The target is a thioredoxin family protein from Hydrogenimonas.

Target sequence: MRGIIAAVMMLCSLLEASTIRWYGTFDAALEASRSSGKPMFVVLVERGCGECRQLFVSALRRERIVRLVNGKTIPVIVTKENEDYPIELLYTLEYPAIFLLSPREVLLKPPVTGAVDAALLEEKIFDEL

Starting binder sequence: NAIELLKEFIEEAMKRGLSLDEVMEIFASMKQYFKDMGLPAAAKFLESSEDSYEDIWIEAALQ

In silico complex, binder last:
């Protein structure tokens, strides 16, 4: 019985948390997208956005979503106030917004905005990927 | 402190266009360097903070 607690703690330490492998800038993600042929998974946020924070701690923390994003896309976070992305292409009035772009910056799916959960991502973004 | 240095490194890496994968590879090399130089506390800090890297990344984007 006393060794069970230590064994559980050792097993927990062997569990590797799965995280999305974000790119640091839109341009770096675009270069990687062109090199790999994978579409870009662009998450557009604005500062102080509570629903943006909810997206990262809920849907985008789900193991299945993390595996889909990492396996099939080039992921990047862009921030409205930084203006370091194609503003006219990724225009929205609601945040967060998720865009799936081809390596040639063609929008592959309608954007997904607002309160986004895992089921919506699988249906609208990852369908047929 | 060490946590603030970690945050500053990650924020600078983002600005330079590094991916989170590349940051983790740099830290893996640094952990091995610290072990080889007899600095296991520094290597342990990097290893124990790995679960925080994405959270730091996301916070930098939202701040």
């Amino acid at each position: 019985m006393r060794g069970i607690i230590a064994a559980v703690m050792m097993l927990c330490s062997l569990l590797e948390a799965s995280t999305i492998r974000w790119y640091g800038t839109f341009d770096a993600a675009l270069e990687a997208s062109r090199s790999s042929g994978k579409p870009m998974f662009v998450v557009l946020v604005e500062r102080g956005c509570g629903e943006c924070r909810q997206l990262f701690v809920s849907a985008l923390r789900r193991e299945r979503i993390v595996r889909l994003v990492n396996g099939k896309t080039i992921p990047v976070i862009v921030t409205k106030e930084n203006e370091d992305y194609p503003i006219e292409l990724l225009y929205t009035l609601e945040y967060p917004a998720i865009f799936l772009l081809s390596p040639r910056e063609v929008l592959l799916k309608p954007p997904v905005t607002g309160a986004v959960d895992a089921a919506l991502l699988e249906e609208k973004i990852f369908d047929e990927l | 402190n060490a946590i603030e240095l970690l945050k500053e490194f990650i924020e600078e890496a983002m600005k330079r266009g590094l991916s989170l994968d590349e940051v983790m590879e740099i830290f893996a090399s640094m952990k091995q360097y610290f072990k080889d130089m007899g600095l296991p506390a520094a290597a342990k800090f990097l290893e124990s903070s790995e679960d925080s890297y994405e959270d730091i990344w996301i916070e930098a984007a939202l701040q």

All structures and binding outcomes described here are computed predictions, and none is a measurement.

## Design 1: positions 20, 57 and 59

The first design changes the binder's L to V at position 20, W to Y at 57 and E to I at 59. Its predicted affinity is far below that of the starting binder, which remains the parent. In the parent, L20 pairs its backbone with target W22, W57 rests against target W22, Y23 and G24, and E59 forms a salt bridge with target R53. Isoleucine cannot keep that bridge, but without a reliable model of the complex, the loss cannot be apportioned.

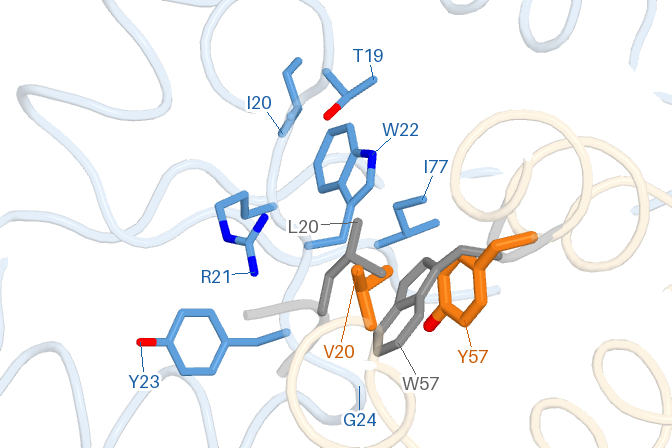
W to Y at 57 and L to V at 20 near target R21 to G24, with old side chains gray, new ones orange and target residues blue. Here and below, any dashes link polar atoms that lie close in one sampled model; some don't hold up in repeat predictions, and the text doesn't count them.

## Design 2: positions 20 and 62

With L to D at both positions 20 and 62, affinity probably sinks far below the parent's, and the model finds no convincing placement. The leucines lie against target R21 and target V45 and R53, respectively. Even with arginines nearby, trading nonpolar surface for short, charged side chains is plausibly costly.

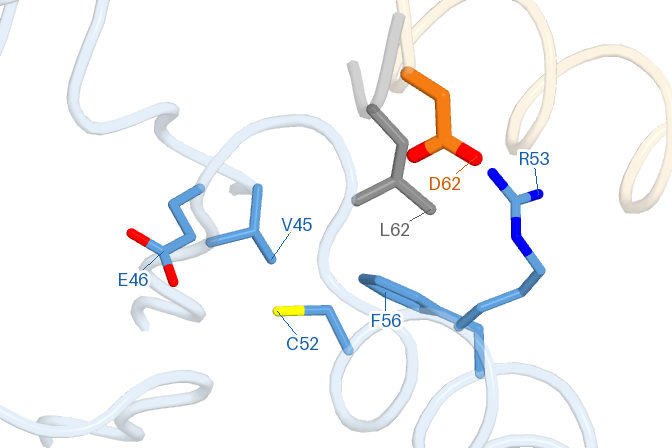
L to D at 62, overlaid on the parent's pose, beside target V45, R53 and F56.

## Design 3: positions 21, 59 and 62

This design combines D to Q at position 21, E to V at 59 and L to I at 62. It is predicted to bind worse and is dropped. Binder Q21 offers target R21 a hydrogen bond in place of a salt bridge, and V59 only grazes target R53. Binder I62 extends its contacts to target C52 and F56, which apparently does not compensate for the lost charge pairing.

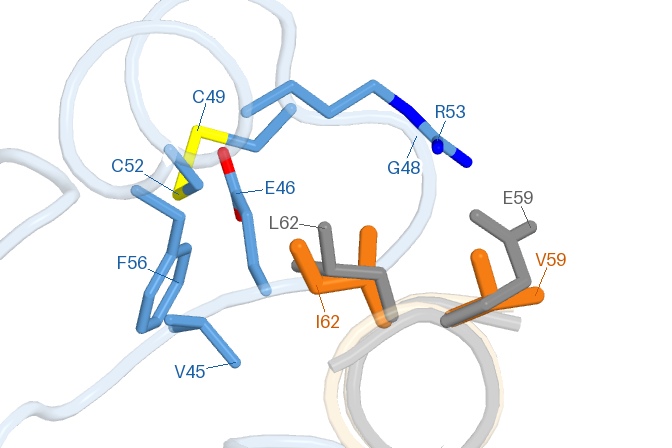
L to I at 62 and E to V at 59 near target V45, C52, R53 and F56.

## Design 4: positions 18 and 19

Two replacements fall in the binder's loop before helix 2, L to K at position 18 and S to T at 19. The modelled grip is tighter, and this design becomes the parent. Position 18 keeps its backbone hydrogen bond to target G24 and position 19 still leans on target Y23, while binder L20 and E54 lose packing against target R21 and W22, respectively. These contacts do not explain the gain.

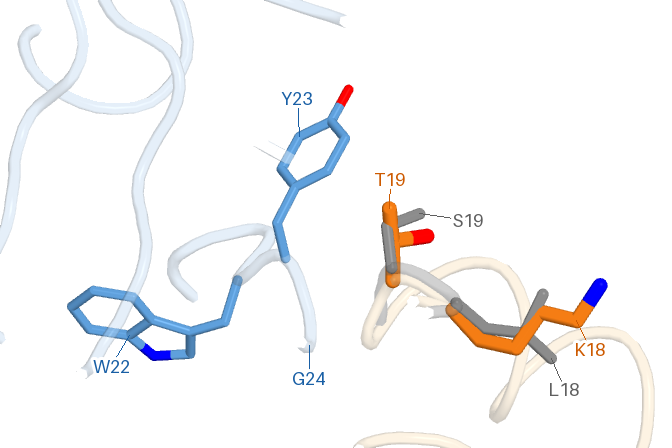
L to K at 18 and S to T at 19 beside target W22, Y23 and G24.

## Design 5: position 39

If L is changed to N at position 39, predicted binding goes down. Neither residue in this binder loop keeps contact with the target, and the variant even gains a salt bridge between binder E54 and target R61. The cause may lie in the binder's own fold.

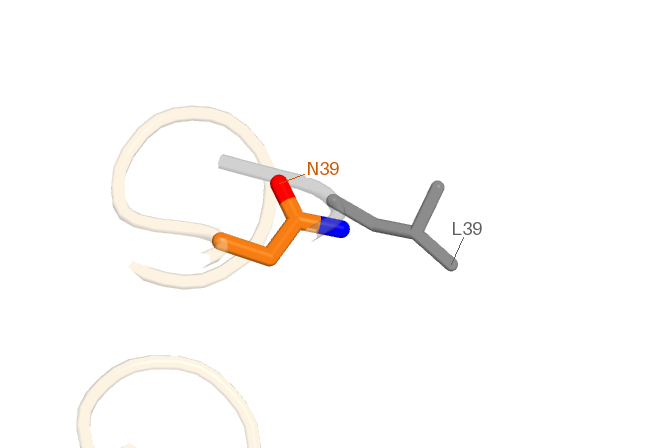
L to N at 39, with no target residue close enough to draw.

## Design 6: position 58

With I to V at position 58, in helix 3, predicted affinity is about the same. Both branched, nonpolar side chains meet target F56, so the extra carbon of isoleucine seems dispensable. The parent keeps I58.

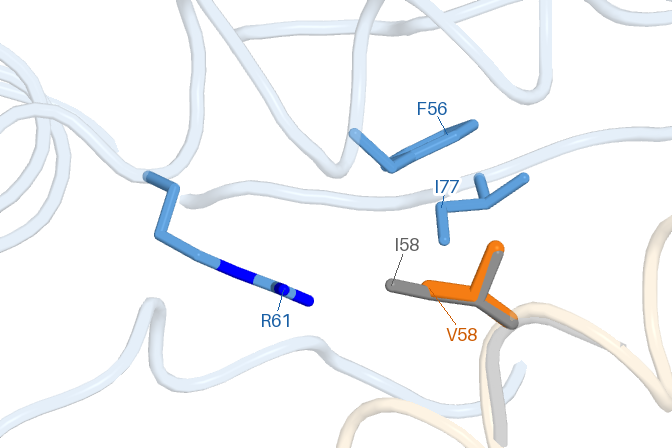
I to V at 58 near target F56, R61 and I77.

## Design 7: positions 19, 20 and 54

The replacements are T to Y at position 19, L to N at 20 and E to Q at 54. Affinity probably falls far below the parent's, and the binding arrangement becomes uncertain. In the parent, binder T19 touches target Y23, while L20 and E54 both form hydrogen bonds with target W22. Added bulk, lost nonpolar character or lost charge could each disturb this patch.

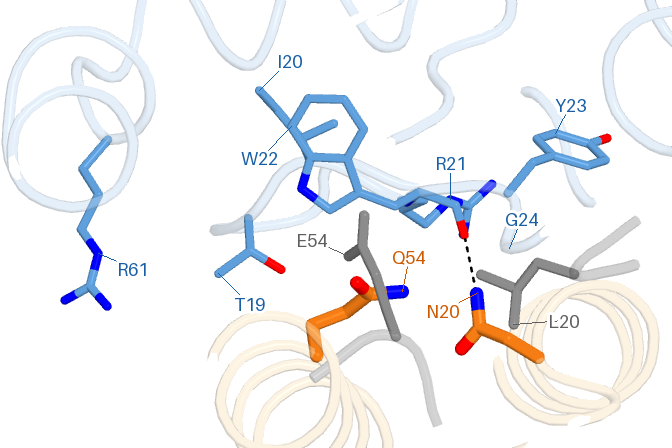
E to Q at 54 and L to N at 20 along target T19 to G24.

## Design 8: positions 57 and 58

Helix 3 receives W to S at position 57 and I to Y at 58. This design is predicted to bind much worse, with no dependable placement, and is discarded. Serine cannot cover target W22, Y23 and G24 as tryptophan does, and tyrosine may be too large for the space beside target F56.

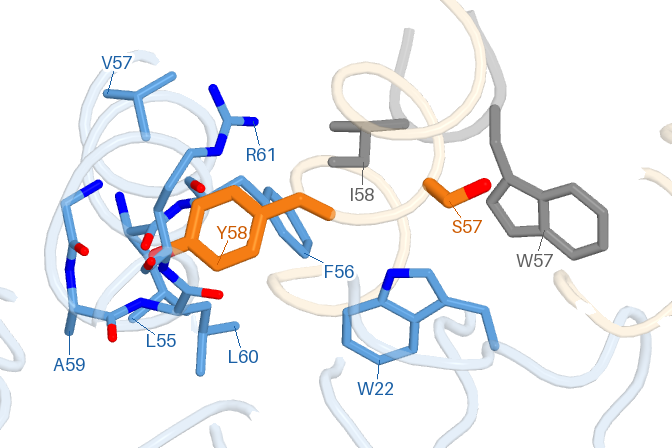
I to Y at 58 and W to S at 57, overlaid on the parent's pose, near target W22, F56 and R61.

## Design 9: position 59

With E to K at position 59 alone, the expected grip is far looser, and the model no longer settles on a complex. Glutamate pairs with target R53, whereas lysine would confront it with another positive charge. Repulsion in place of attraction is the likely explanation.

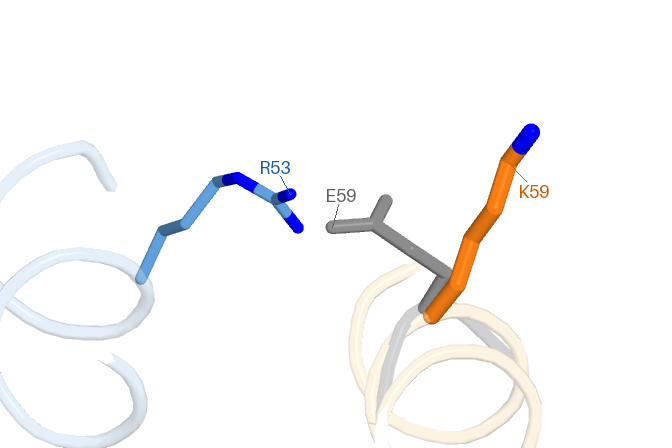
E to K at 59 beside target R53.

## Design 10: positions 19, 57 and 59

If the binder takes T to Y at position 19, W to F at 57 and E to R at 59, predicted binding drops sharply. No trustworthy structure results. The charge reversal opposite target R53 could suffice, as design 9 suggests, so little is learned about the replacements facing target Y23.

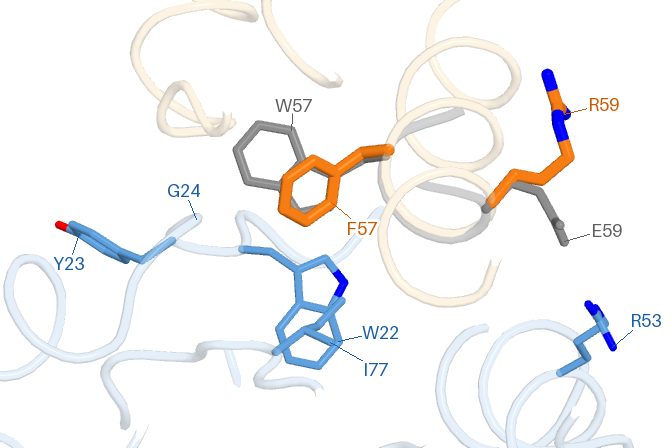
W to F at 57 and E to R at 59 near target W22, Y23, G24 and R53.

## Design 11: positions 15, 18 and 54

Here K changes to V at positions 15 and 18, and E to I at 54. Computed affinity is much lower, and the binder's placement is unresolved. In the parent, K15 only brushes target T25, K18 bonds to target G24 through its backbone, and E54 accepts a hydrogen bond from target W22. An isoleucine side chain cannot accept that bond, and branched residues may also strain the binder's helices.

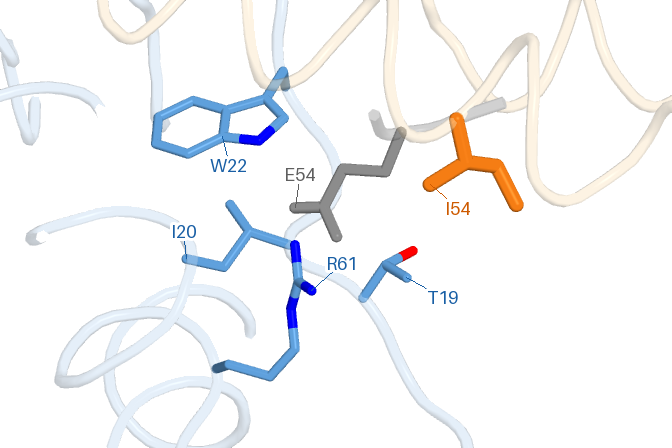
E to I at 54, overlaid on the parent's pose, near target T19, W22 and R61.

## Design 12: positions 14, 21 and 27

This design carries M to Q at position 14, D to P at 21 and F to L at 27. Affinity probably rises above the parent's, and all three replacements are carried forward. Position 14 still skims target G24 and T25, and position 27 makes no lasting contact. Binder P21 stays against target R21 without the salt bridge, and E54 loses its hydrogen bond to target W22. The contacts do not account for the gain, though proline near the start of helix 2 might steady the backbone.

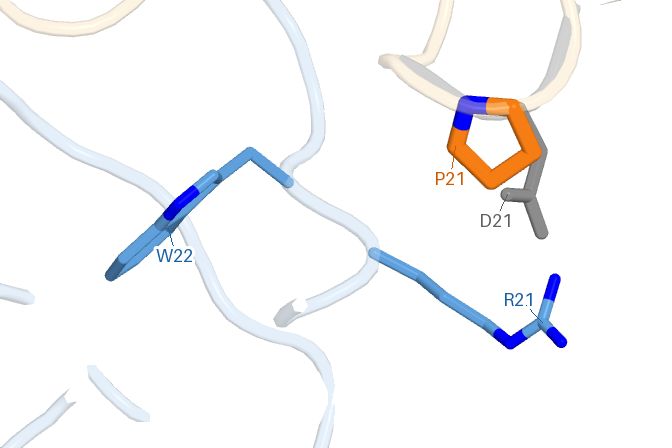
D to P at 21 beside target R21 and W22.

## Design 13: position 61

The variant with A to I at position 61 is predicted to bind worse and is set aside. Isoleucine contacts target I77, and binder E54 regains its bond to target W22. However, the backbone hydrogen bonds from position 61 to target T79 and from binder L62 to target G48 disappear. The larger side chain probably displaces the end of helix 3.

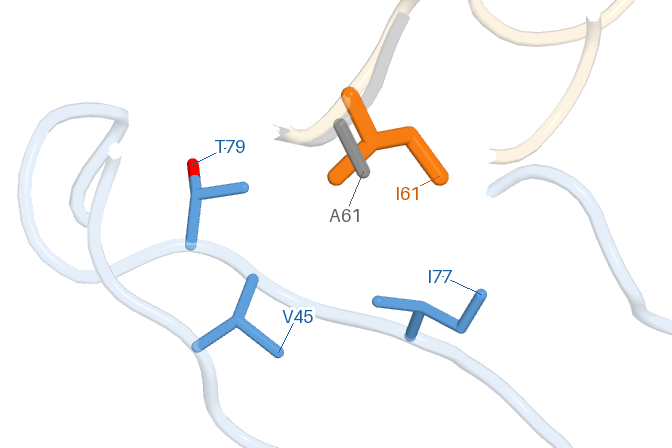
A to I at 61 near target V45, I77 and T79.

## Design 14: position 63

With Q to N at position 63, the modelled grip is no tighter or looser, and Q63 stays. Glutamine only grazes target R47, whereas asparagine forms hydrogen bonds with it, through the binder's backbone, and with target R53. Such bonds at the chain's end may be too exposed to add much.

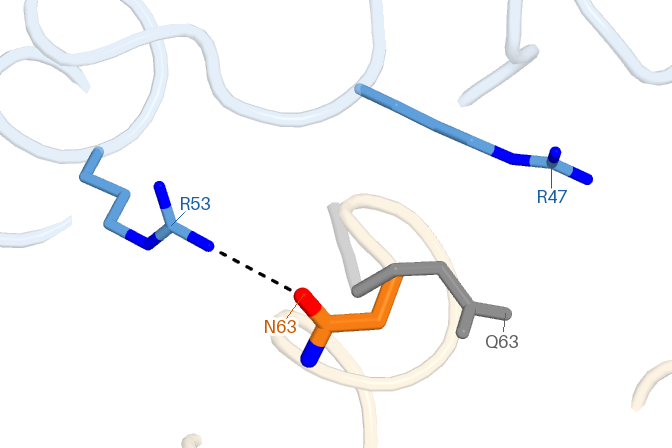
Q to N at 63 beside target R47 and R53.

## Design 15: positions 14, 55 and 57

If Q changes to R at position 14, D to E at 55 and W to F at 57, predicted binding goes down steeply. Binder R14 gains a hydrogen bond to the backbone of target G24. However, E55 loses the salt bridge to target R61, and F57 keeps target W22 but no longer covers Y23 and G24. Either loss could matter, despite the chemical similarity of old and new residues.

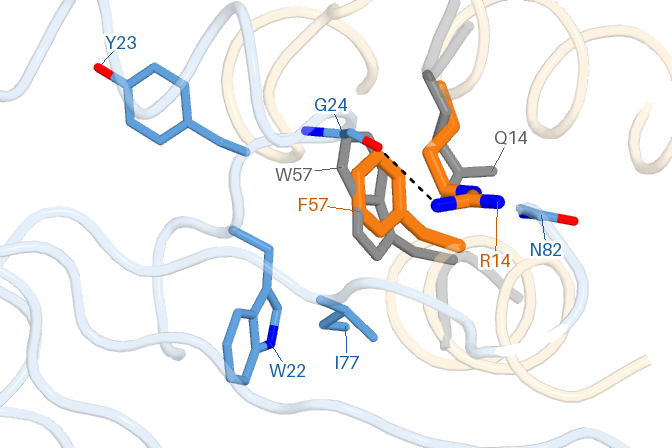
W to F at 57 and Q to R at 14 near target W22, Y23 and G24.

## Design 16: position 24

With M to R at position 24, in helix 2, predicted affinity is higher, and this design becomes the parent. Methionine scarcely reaches target T19, whereas arginine forms a hydrogen bond with it. Binder E54 also recovers its bond to target W22. A long hydrogen-bond donor seems to suit this polar spot.

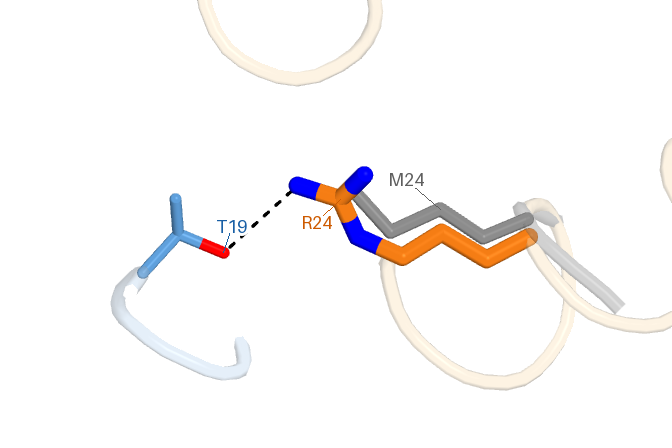
M to R at 24 beside target T19.

## Design 17: position 63

When Q to N at position 63 is made in the new parent, affinity probably stays level. This time glutamine has the backbone bond to target R47, and asparagine only brushes target R47 and R53. The reversal from design 14 suggests a mobile terminus, and Q63 is retained.

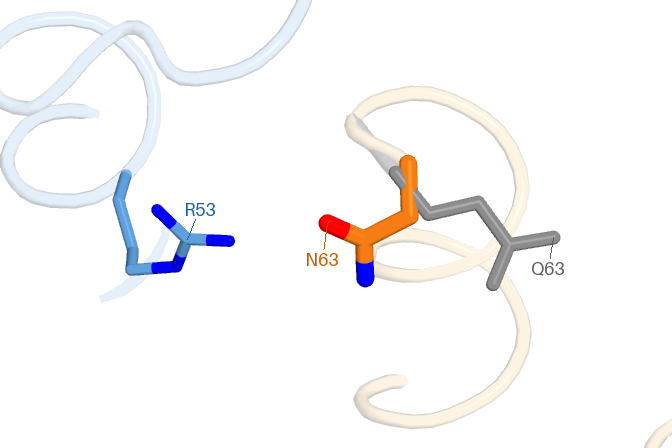
Q to N at 63 beside target R53.

## Design 18: positions 29 and 35

S to G at position 29 and K to R at 35 bring no predicted gain or loss, and neither is kept. Both lie in helix 2 without persistent target contact before or after, consistent with the neutral result.

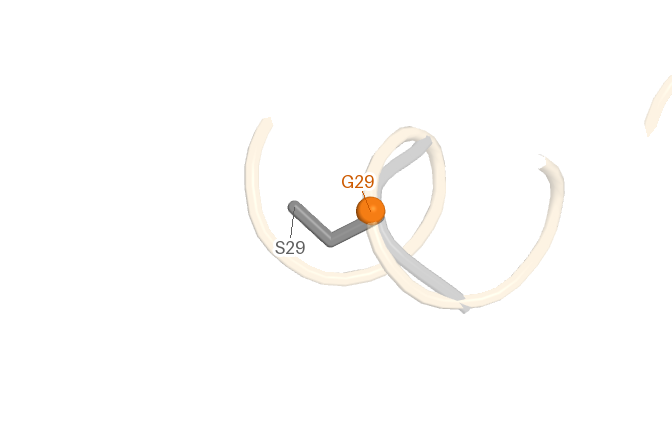
S to G at 29, with no target residue close enough to draw.

## Design 19: positions 31 and 59

With K to A at position 31 and E to D at 59, the expected grip is about as tight as before, and the parent stands. Position 31 stays clear of the target, and binder D59 preserves the salt bridge to target R53. Charge appears to matter more than length here.

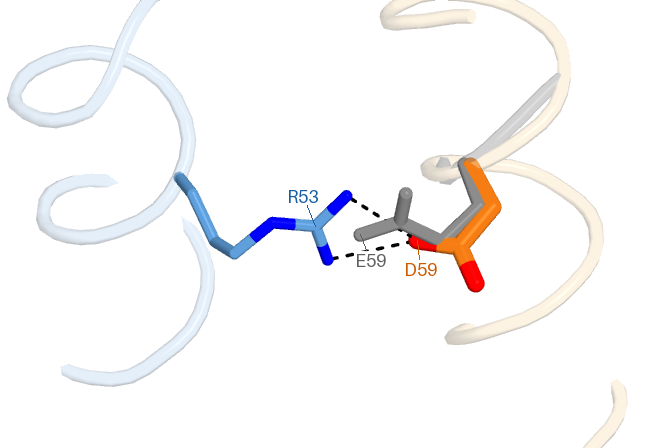
E to D at 59 beside target R53.

## The final design and the target's preferences

Design 16 is the best overall, with a confidently modelled interface and predicted binding far better than the start. It differs from the start in carrying Q14, K18, T19, P21, R24 and L27.

Final binder sequence: NAIELLKEFIEEAQKRGKTLPEVREILASMKQYFKDMGLPAAAKFLESSEDSYEDIWIEAALQ

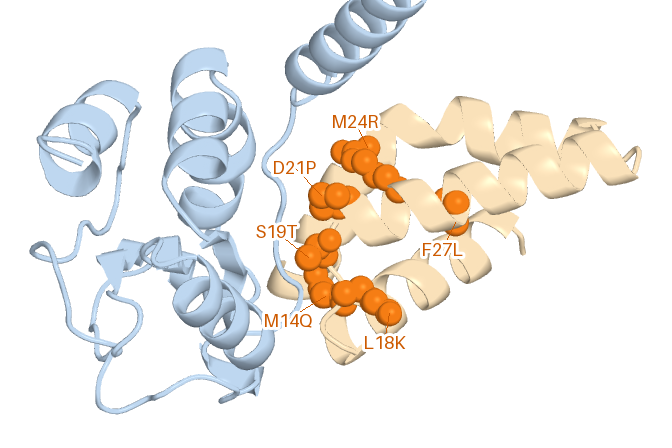
The final complex, with the target pale blue, the binder pale orange and side chains that differ from the start as orange spheres.

The predictions favor a binder that pairs its backbone at positions 18 and 20 with target G24 and W22, with T19 against target Y23, P21 against target R21 and a long donor at 24 reaching target T19. In helix 3, they favor an acid at 59 for target R53, isoleucine or valine at 58 for target F56, and a small residue at 61 near target T79. They also support keeping the binder's L20, E54 and W57 around target W22, D55 opposite target R61 and L62 against target V45, although these were only changed in combination. They argue against positive charge at 59, bulk at 61 and asparagine in place of L39.